# Shaping a nanobody against an SCP-like protein

The target is an SCP-like extracellular protein from Nostocales, possibly a single domain of it.

Target sequence: MILIFQFLGDCWFHLILFKQPLNNERFRAGLSLLRLNSKLIAAAQAHSNDMARHNRLSHTGSDGSLMVDRMRRYGYNYRWAGENIAYGQTSAQEVMQSWMNSAGHRQNILDPNFRDVGIAYAYGNTFYWTQNFGA

Starting nanobody (VHH): DVQLVESGGGLVQAGGSLGLSCAASGTSIIGNYMGWYRQAPGKQREMVATSDRGGKLTYADSAKGRFTISRDNAKNTVYLQMNSLKPEDTAVYYCNYLDFRSPDSARAYWGQGTQVTVSS

Backbone model:
Amino acid sequence: MILIFQFLGDCWFHLILFKQPLNNERFRAGLSLLRLNSKLIAAAQAHSNDMARHNRLSHTGSDGSLMVDRMRRYGYNYRWAGENIAYGQTSAQEVMQSWMNSAGHRQNILDPNFRDVGIAYAYGNTFYWTQNFGA
Amino acid sequence: DVQLVESGGGLVQAGGSLGLSCAASGTSIIGNYMGWYRQAPGKQREMVATSDRGGKLTYADSAKGRFTISRDNAKNTVYLQMNSLKPEDTAVYYCNYLDFRSPDSARAYWGQGTQVTVSS
Repeated sequence: MILIFQFLGDCWFHLILFKQPLNNERFRAGLSLLRLNSKLIAAAQAHSNDMARHNRLSHTGSDGSLMVDRMRRYGYNYRWAGENIAYGQTSAQEVMQSWMNSAGHRQNILDPNFRDVGIAYAYGNTFYWTQNFGA
Repeated sequence: DVQLVESGGGLVQAGGSLGLSCAASGTSIIGNYMGWYRQAPGKQREMVATSDRGGKLTYADSAKGRFTISRDNAKNTVYLQMNSLKPEDTAVYYCNYLDFRSPDSARAYWGQGTQVTVSS
């Protein structure tokens, strides 16, 4: 419903803007498209909040957790897992561009084993971004 | 391609000991997170022990004082020594490797698992 898109807030549009450019890159590479997953979004949001609260870019949360621990905490039963993080970018388009221009981050985005994705951000001394992949 | 192969599982009596091995290929364990997780029937997979990039060890409360994670970098192998085993330790044990493809990109790999059964 087009009218629903116009009245939802930035969060819904943010998720759509991330998913579509990511899946365009996967389509060009001949890969299956990723689905947004609410559990991965929650895990990504929790980690973005933690990094922003501590003004620190790290895969390790302040509680010592790794991405796989956070995914489990939010109920995502993974066989495959991946994580991209970033800070400083001020839009979904900018962070997606930065990730695609980085070989390590691109490898996660184009990994043929993933089926699900969650993306979130939080503001601290700058924006902190988390992209979690699963299958 | 990264592969992790667990071995050393089996049947053991309560109070006994068992040593698990995880041989990695297609990557180096040096400077990377390694871990052991387990999954009992009908339960979610849980962390047992991890060794971070700097060699810091972390254990689940259920494993502290009984289990020891270690590495042999020359053999590209991670170990889990399990002592004072209880029937509650019965599970499939999985080796976990966290590849930091760059400082801000990571990917997890799992082995196929090895069954540990502790009889009373």

The starting design has no reliably predicted position on the target. All structures and outcomes here are computed, with each effect drawn from comparing modelled interfaces rather than from measurement.

Each candidate is compared with the parent, the best design up to that point. Numbering runs sequentially along each chain, without an antibody scheme. Edited residues belong to the binder and lie in its CDR3 loop unless noted.

## Candidate 1

Is Asp104→Ser + Ala106→Leu predicted to reduce affinity? Neither old residue has contacts that can be assigned.

Result: No, predicted affinity rises greatly, and this becomes the parent. Ser104 and Leu106 form backbone hydrogen bonds with Ile85 and Glu83 of a target strand. Ser104 also bonds to target His105, while Leu106 packs against target His59 and Met67. A small polar residue and a larger hydrophobic one probably let the loop settle along the strand, though their shares cannot be separated.

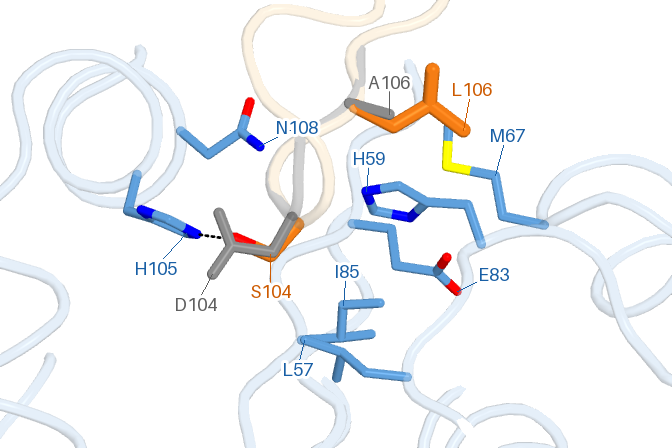
Asp104→Ser + Ala106→Leu near target His59, Met67, Glu83 and Ile85, with old side chains gray, new ones orange and target residues blue. The close-ups each come from a single predicted structure, whose polar contacts are dashed; the text follows the consensus of the predictions, so the two can differ.

## Candidate 2

Does Ser28→Asn + Arg101→Lys + Ser102→Thr + Ala108→Gly favour or disfavour predicted binding? Ser28, in CDR1, has no lasting contact. Arg101 hydrogen-bonds to target Gln107 and Asn108, Ser102 grazes target His59 and His105, and Ala108 pairs its backbone with target Ala81.

Result: Neither, it seems, so the parent stays. Lys101 loses arginine's hydrogen bonds, Gly108 keeps the backbone pairing, and Asn28 and Thr102 add little. The lost bonds may be dispensable, or offset by another edit.

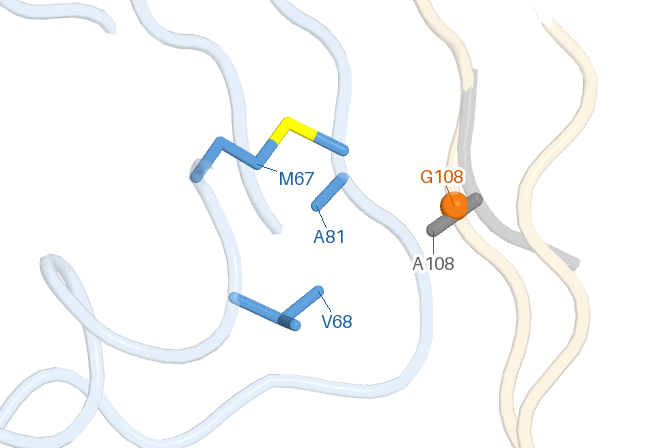
Ala108→Gly beside target Met67, Val68 and Ala81.

## Candidate 3

Is Pro103→Leu + Ser105→His + Arg107→Asn + Ala108→Phe worth making? Pro103 brushes target His59 and Ile85. Ser105 hydrogen-bonds to target His59, Asn84, Gly104 and Asn108. Arg107 forms a salt bridge with target Asp111, and Ala108 rests on target Ala81.

Result: Probably not; binding is predicted to fall steeply, and no dependable pose emerges. The edits remove a positive charge and a rigid proline while enlarging two small interface residues, any of which could unseat the loop.

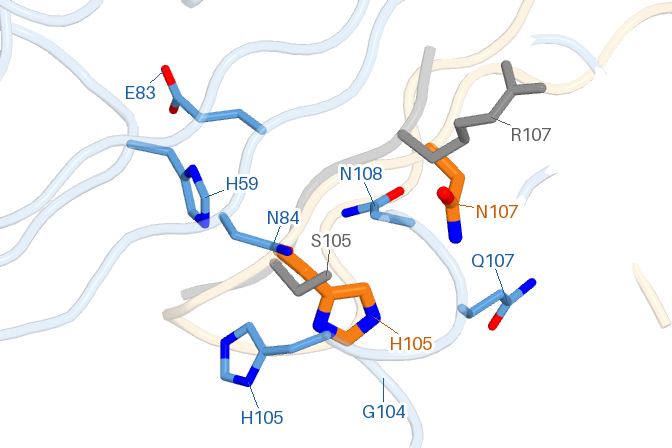
Ser105→His + Arg107→Asn near target Asn84, Gly104, His105 and Asn108.

## Candidate 4

Does Phe100→Asn + Ser105→Thr do anything to predicted binding? Phe100 packs against target His59, and Ser105 nestles against target Gly104 and His105.

Result: Yes, it weakens it greatly in the model, which cannot place the binder with confidence. Asparagine gives up an aromatic surface, and threonine's extra methyl may crowd a tight site.

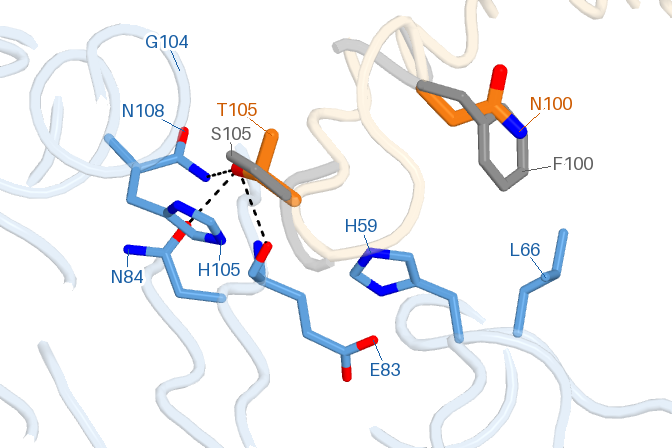
Phe100→Asn + Ser105→Thr among target His59, Leu66, Asn84 and His105.

## Candidate 5

Would Arg101→Ile + Ala108→Gly make the binder better? Arg101 lies on target Gly104 and Gln107, hydrogen-bonding to the latter and to target Asn108. Ala108 meets target Ala81.

Result: Probably, yes. Binding is predicted to improve, and both edits carry forward. Ile101 packs on Gly104 at the start of a target helix, and Gly108 keeps the backbone bond to Ala81. Binder Arg45 gains a backbone bond with target Arg72, although Ser105 loses several hydrogen bonds. Compact hydrophobic packing may suit position 101, since Gly108 brought no net gain in candidate 2, but neither edit is isolated.

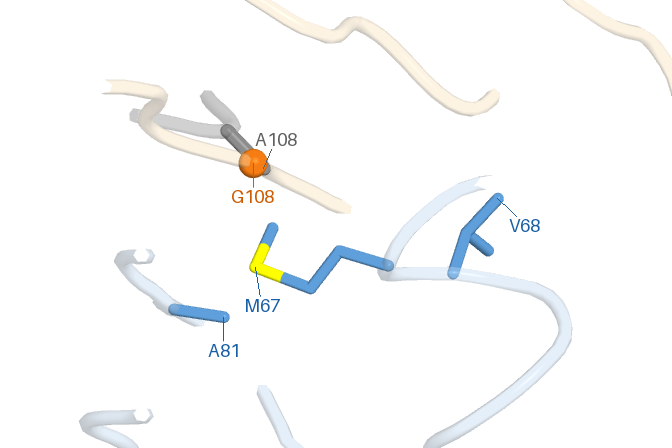
Ala108→Gly with target Ala81, Met67 and Val68.

## Candidate 6

Does Ser105→Thr + Arg107→Phe strengthen predicted binding? Ser105 touches target His59 and His105. Arg107 pairs with target Asp111 and hydrogen-bonds to target Asn108.

Result: No, modelled binding gets much weaker, and the binder sits differently. Thr105 bonds to target Asn108, while Phe107 lies on target Arg79 and Trp80. Phenylalanine cannot keep the salt bridge, which may explain the shift, though Thr105 is suspect too.

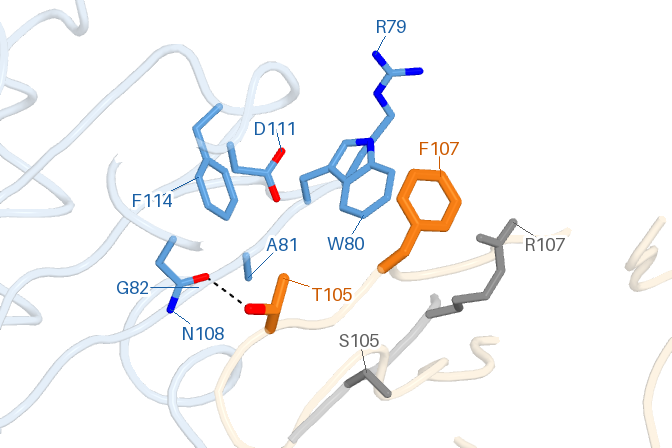
Ser105→Thr + Arg107→Phe near target Arg79, Trp80, Asn108 and Asp111, with the parent overlaid on the candidate's pose.

## Candidate 7

Is Asn32→Lys + Leu98→Phe + Phe100→Trp + Ser102→Thr predicted to reduce affinity? Asn32, in CDR1, makes no stable contact. Leu98 packs on target Leu66 and Val68, Phe100 lies on target His59, and Ser102 skims the surface.

Result: No, computed affinity increases greatly, and this is the new parent. Phe98 additionally reaches target Met67, and Trp100 spans target His59 and Leu66. Lys32 makes no lasting contact, and Thr102 only light ones. The larger rings probably cover this hydrophobic patch more fully, though no edit is tested alone.

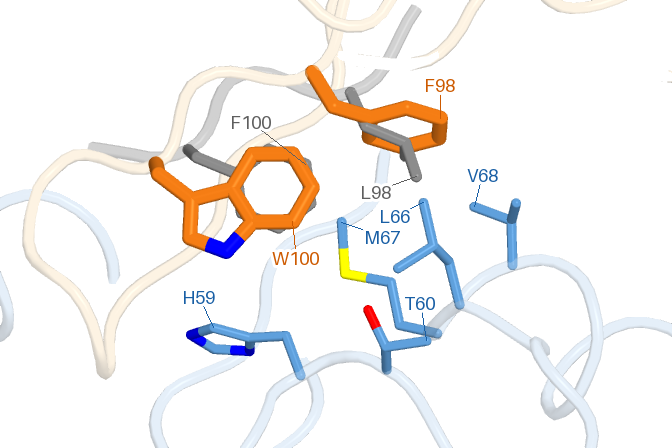
Leu98→Phe + Phe100→Trp against target His59, Leu66, Met67 and Val68.

## Candidate 8

Does Thr102→Glu + Arg107→Lys favour or disfavour predicted binding? Thr102 grazes target His59, Gly104 and His105. Arg107 pairs with target Asp111 and packs against target Phe114.

Result: It strongly disfavours it in the model. Glu102 gains hydrogen bonds to target Ser102 and Gly104. Lys107 keeps the salt bridge but leaves Phe114, and binder Trp110 loses target Trp80. Arginine's flat head may offer packing that lysine cannot, or glutamate may be costly to bury.

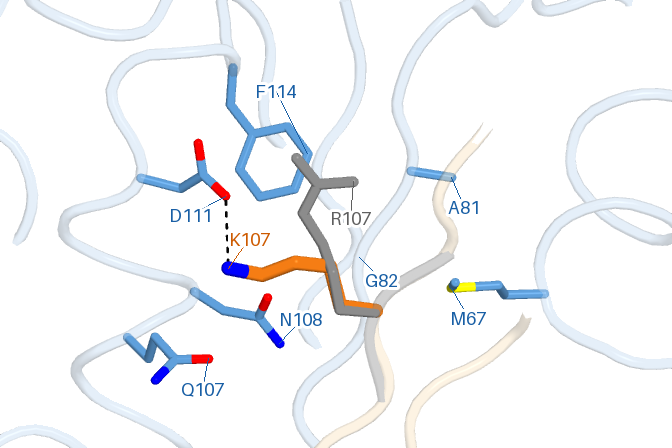
Arg107→Lys near target Asn108, Asp111 and Phe114.

## Candidate 9

Is Trp100→Asn + Ser105→Gln + Leu106→Tyr + Gly108→Arg worth making? Trp100 and Leu106 flank target His59, Ser105 packs on target His105, and Gly108 bonds to the backbone of target Ala81.

Result: Probably not; a large fall in binding is predicted, with no settled placement. Losing the tryptophan ring and enlarging three residues along the target strand could each disrupt the fit.

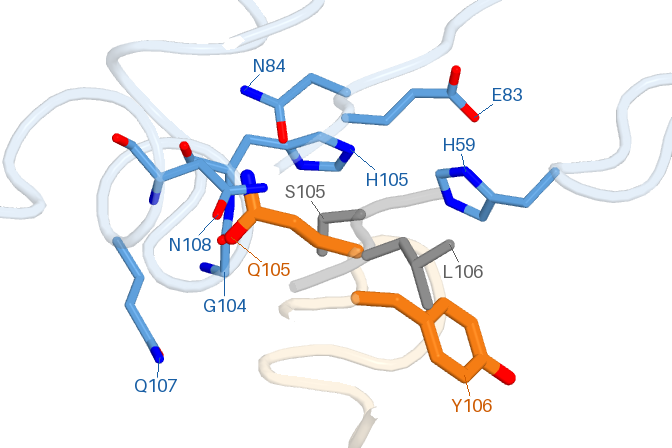
Ser105→Gln + Leu106→Tyr, overlaid on the parent's pose, near target His59, Glu83, Asn84 and Asn108.

## Candidate 10

Does Ile101→Arg + Gly108→Ala do anything to predicted binding? Ile101 packs on target Gly104 and Gln107, and Gly108 pairs with target Ala81.

Result: Yes, it is predicted to weaken it. Arg101 adds a hydrogen bond to target Gln107, Ala108 keeps the pairing, and Ser105 regains its earlier bonds. The contacts do not explain the loss, but this reversal of candidate 5 supports the Ile101 and Gly108 combination.

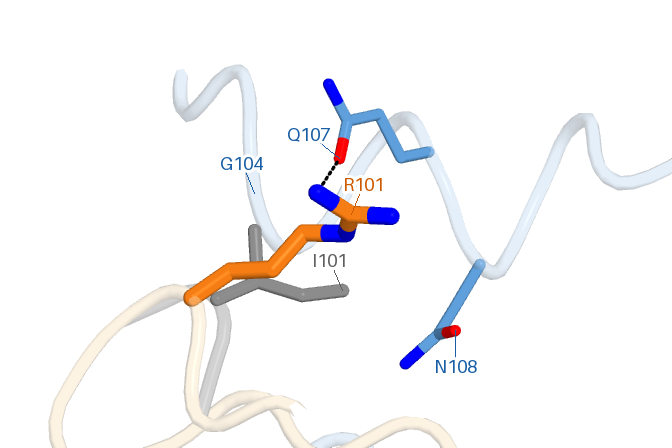
Ile101→Arg beside target Gly104, Gln107 and Asn108.

## Candidate 11

Would Trp100→Phe + Thr102→Ser + Ser104→Asp + Leu106→Ala make the binder better? Trp100 covers target His59 and Leu66, and Thr102 touches only lightly. Ser104 and Leu106 hold target Ile85 and Glu83 through backbone bonds.

Result: Probably not; predicted binding is far worse, and the pose becomes uncertain. All four edits restore starting residues. Together with candidate 1, this suggests that the pair at 104 and 106 anchors the loop.

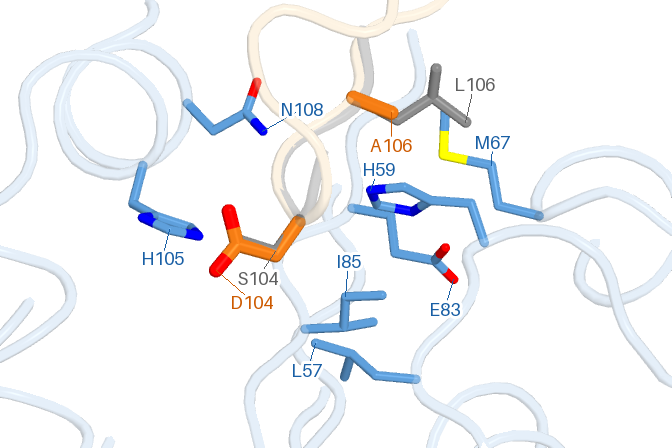
Ser104→Asp + Leu106→Ala among target His59, Met67, Glu83 and Ile85.

## Candidate 12

Does Phe98→Leu + Leu106→Gly strengthen predicted binding? Both old side chains pack on target Met67, with Phe98 also covering target Leu66 and Val68, and Leu106 target His59.

Result: No, binding is expected to be much weaker, and no trustworthy pose remains. Earlier parents dock with Leu98, so the likelier cause is Gly106, which removes a hydrophobic side chain and loosens the backbone.

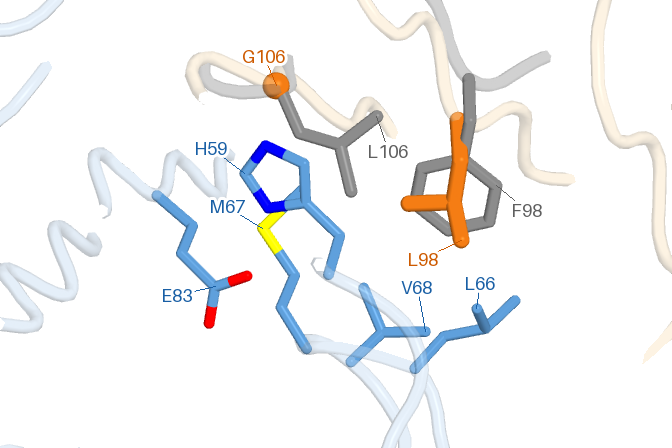
Phe98→Leu + Leu106→Gly near target His59, Leu66, Met67 and Val68.

## Candidate 13

Is Thr58→Asn + Phe98→Leu + Ile101→Lys + Thr102→Ser predicted to reduce affinity? Thr58, in CDR2, has no persistent contact. Phe98 covers target Leu66, Met67 and Val68, Ile101 lies on target Gly104 and Gln107, and Thr102 makes glancing contact.

Result: Yes, predicted affinity decreases sharply. Leu98 retains only Leu66, and Lys101 merely skims the target helix. Asn58 and Ser102 change few contacts, while framework residues Tyr37 and Arg45 lose some of theirs. Thinner packing across the interface is a plausible cause.

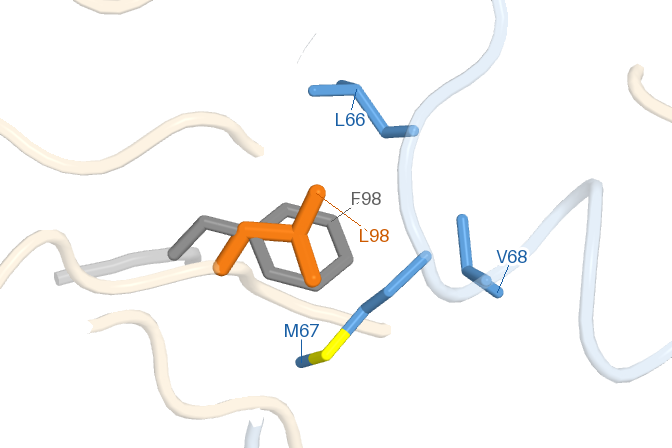
Phe98→Leu over target Leu66, Met67 and Val68.

## Candidate 14

Does Ser104→Gly + Ser105→Thr favour or disfavour predicted binding? Ser104 packs on target Ile85 and hydrogen-bonds to target His105, and both serines make backbone bonds with target His59.

Result: It heavily disfavours it in the model, leaving the binder's position unresolved. Glycine removes a hydroxyl and adds flexibility. Thr105 again appears in a much poorer design, suggesting little spare room there, though it always comes with another edit.

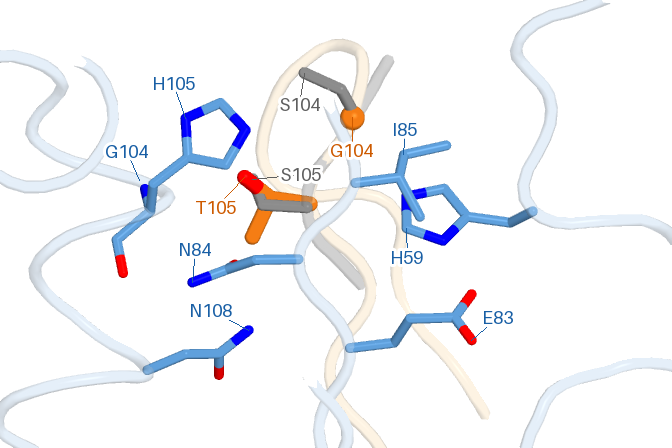
Ser104→Gly + Ser105→Thr beside target His59, Asn84, Ile85 and His105.

## Candidate 15

Is Thr102→Ile + Pro103→Ile worth making? Thr102 brushes target His59, Gly104 and His105, and Pro103 brushes target His59 and Ile85.

Result: Probably not; binding is predicted to drop a long way. Ile102 packs more closely on target Gly104 and His105, and Ile103 still grazes His59. These contacts hardly account for the drop. Proline may matter by shaping the loop ahead of Ser104.

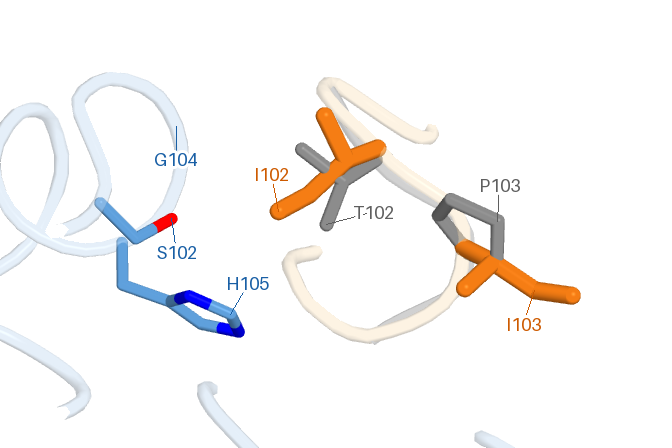
Thr102→Ile + Pro103→Ile near target Ser102, Gly104 and His105.

## Candidate 16

Does Ile101→Leu + Pro103→Trp + Ser105→Trp + Arg107→Lys do anything to predicted binding? Ile101 and Ser105 lie against the target helix beginning at Gly104, Pro103 touches lightly, and Arg107 meets target Asp111 and Phe114.

Result: Yes, it greatly weakens modelled binding, and no convincing pose is found. Tryptophans replacing proline and serine probably overcrowd the loop, although the subtler edits may contribute.

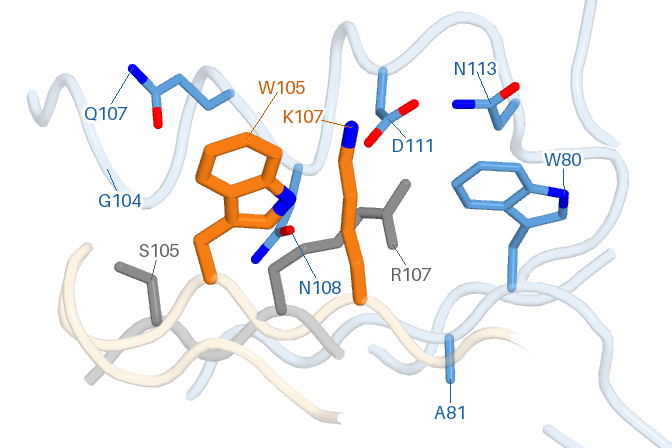
Ser105→Trp + Arg107→Lys near target Gly104, Gln107, Asn108 and Asp111.

## The best design

Candidate 7 is best overall, with a confidently modelled interface and far stronger predicted binding than the start. It carries Asn32→Lys + Leu98→Phe + Phe100→Trp + Arg101→Ile + Ser102→Thr + Asp104→Ser + Ala106→Leu + Ala108→Gly.

Final sequence: DVQLVESGGGLVQAGGSLGLSCAASGTSIIGKYMGWYRQAPGKQREMVATSDRGGKLTYADSAKGRFTISRDNAKNTVYLQMNSLKPEDTAVYYCNYFDWITPSSLRGYWGQGTQVTVSS

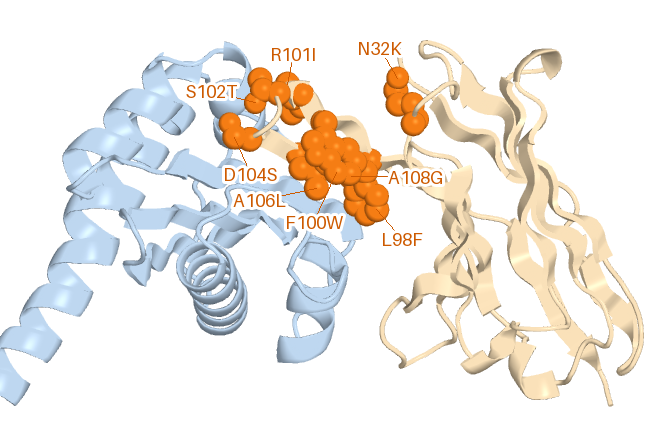
The final complex, with the target pale blue, the binder pale orange and side chains that differ from the start as orange spheres.

## What this target wants

The predictions favour a CDR3 whose backbone at 104, 106 and 108 pairs with target Ile85, Glu83 and Ala81. Along this stretch they favour small polar serines at 104 and 105, hydrophobic leucine at 106 and a tiny residue at 108. Arginine at 107 supplies both charge for target Asp111 and packing for target Phe114.

Aromatic Phe98 and Trp100 cover target His59, Leu66, Met67 and Val68, while compact Ile101 lies on the target helix. The unedited framework helps too: Tyr37 and Trp110 pack on target Val68, and Glu46 forms a salt bridge with target Arg72.

The predictions argue against enlarging Ser105, shrinking Leu106, replacing Pro103 or Arg107, and putting asparagine at 100, though each lesson rests on combined edits. They favour close fit over extra hydrogen bonds, which several poorer candidates gain.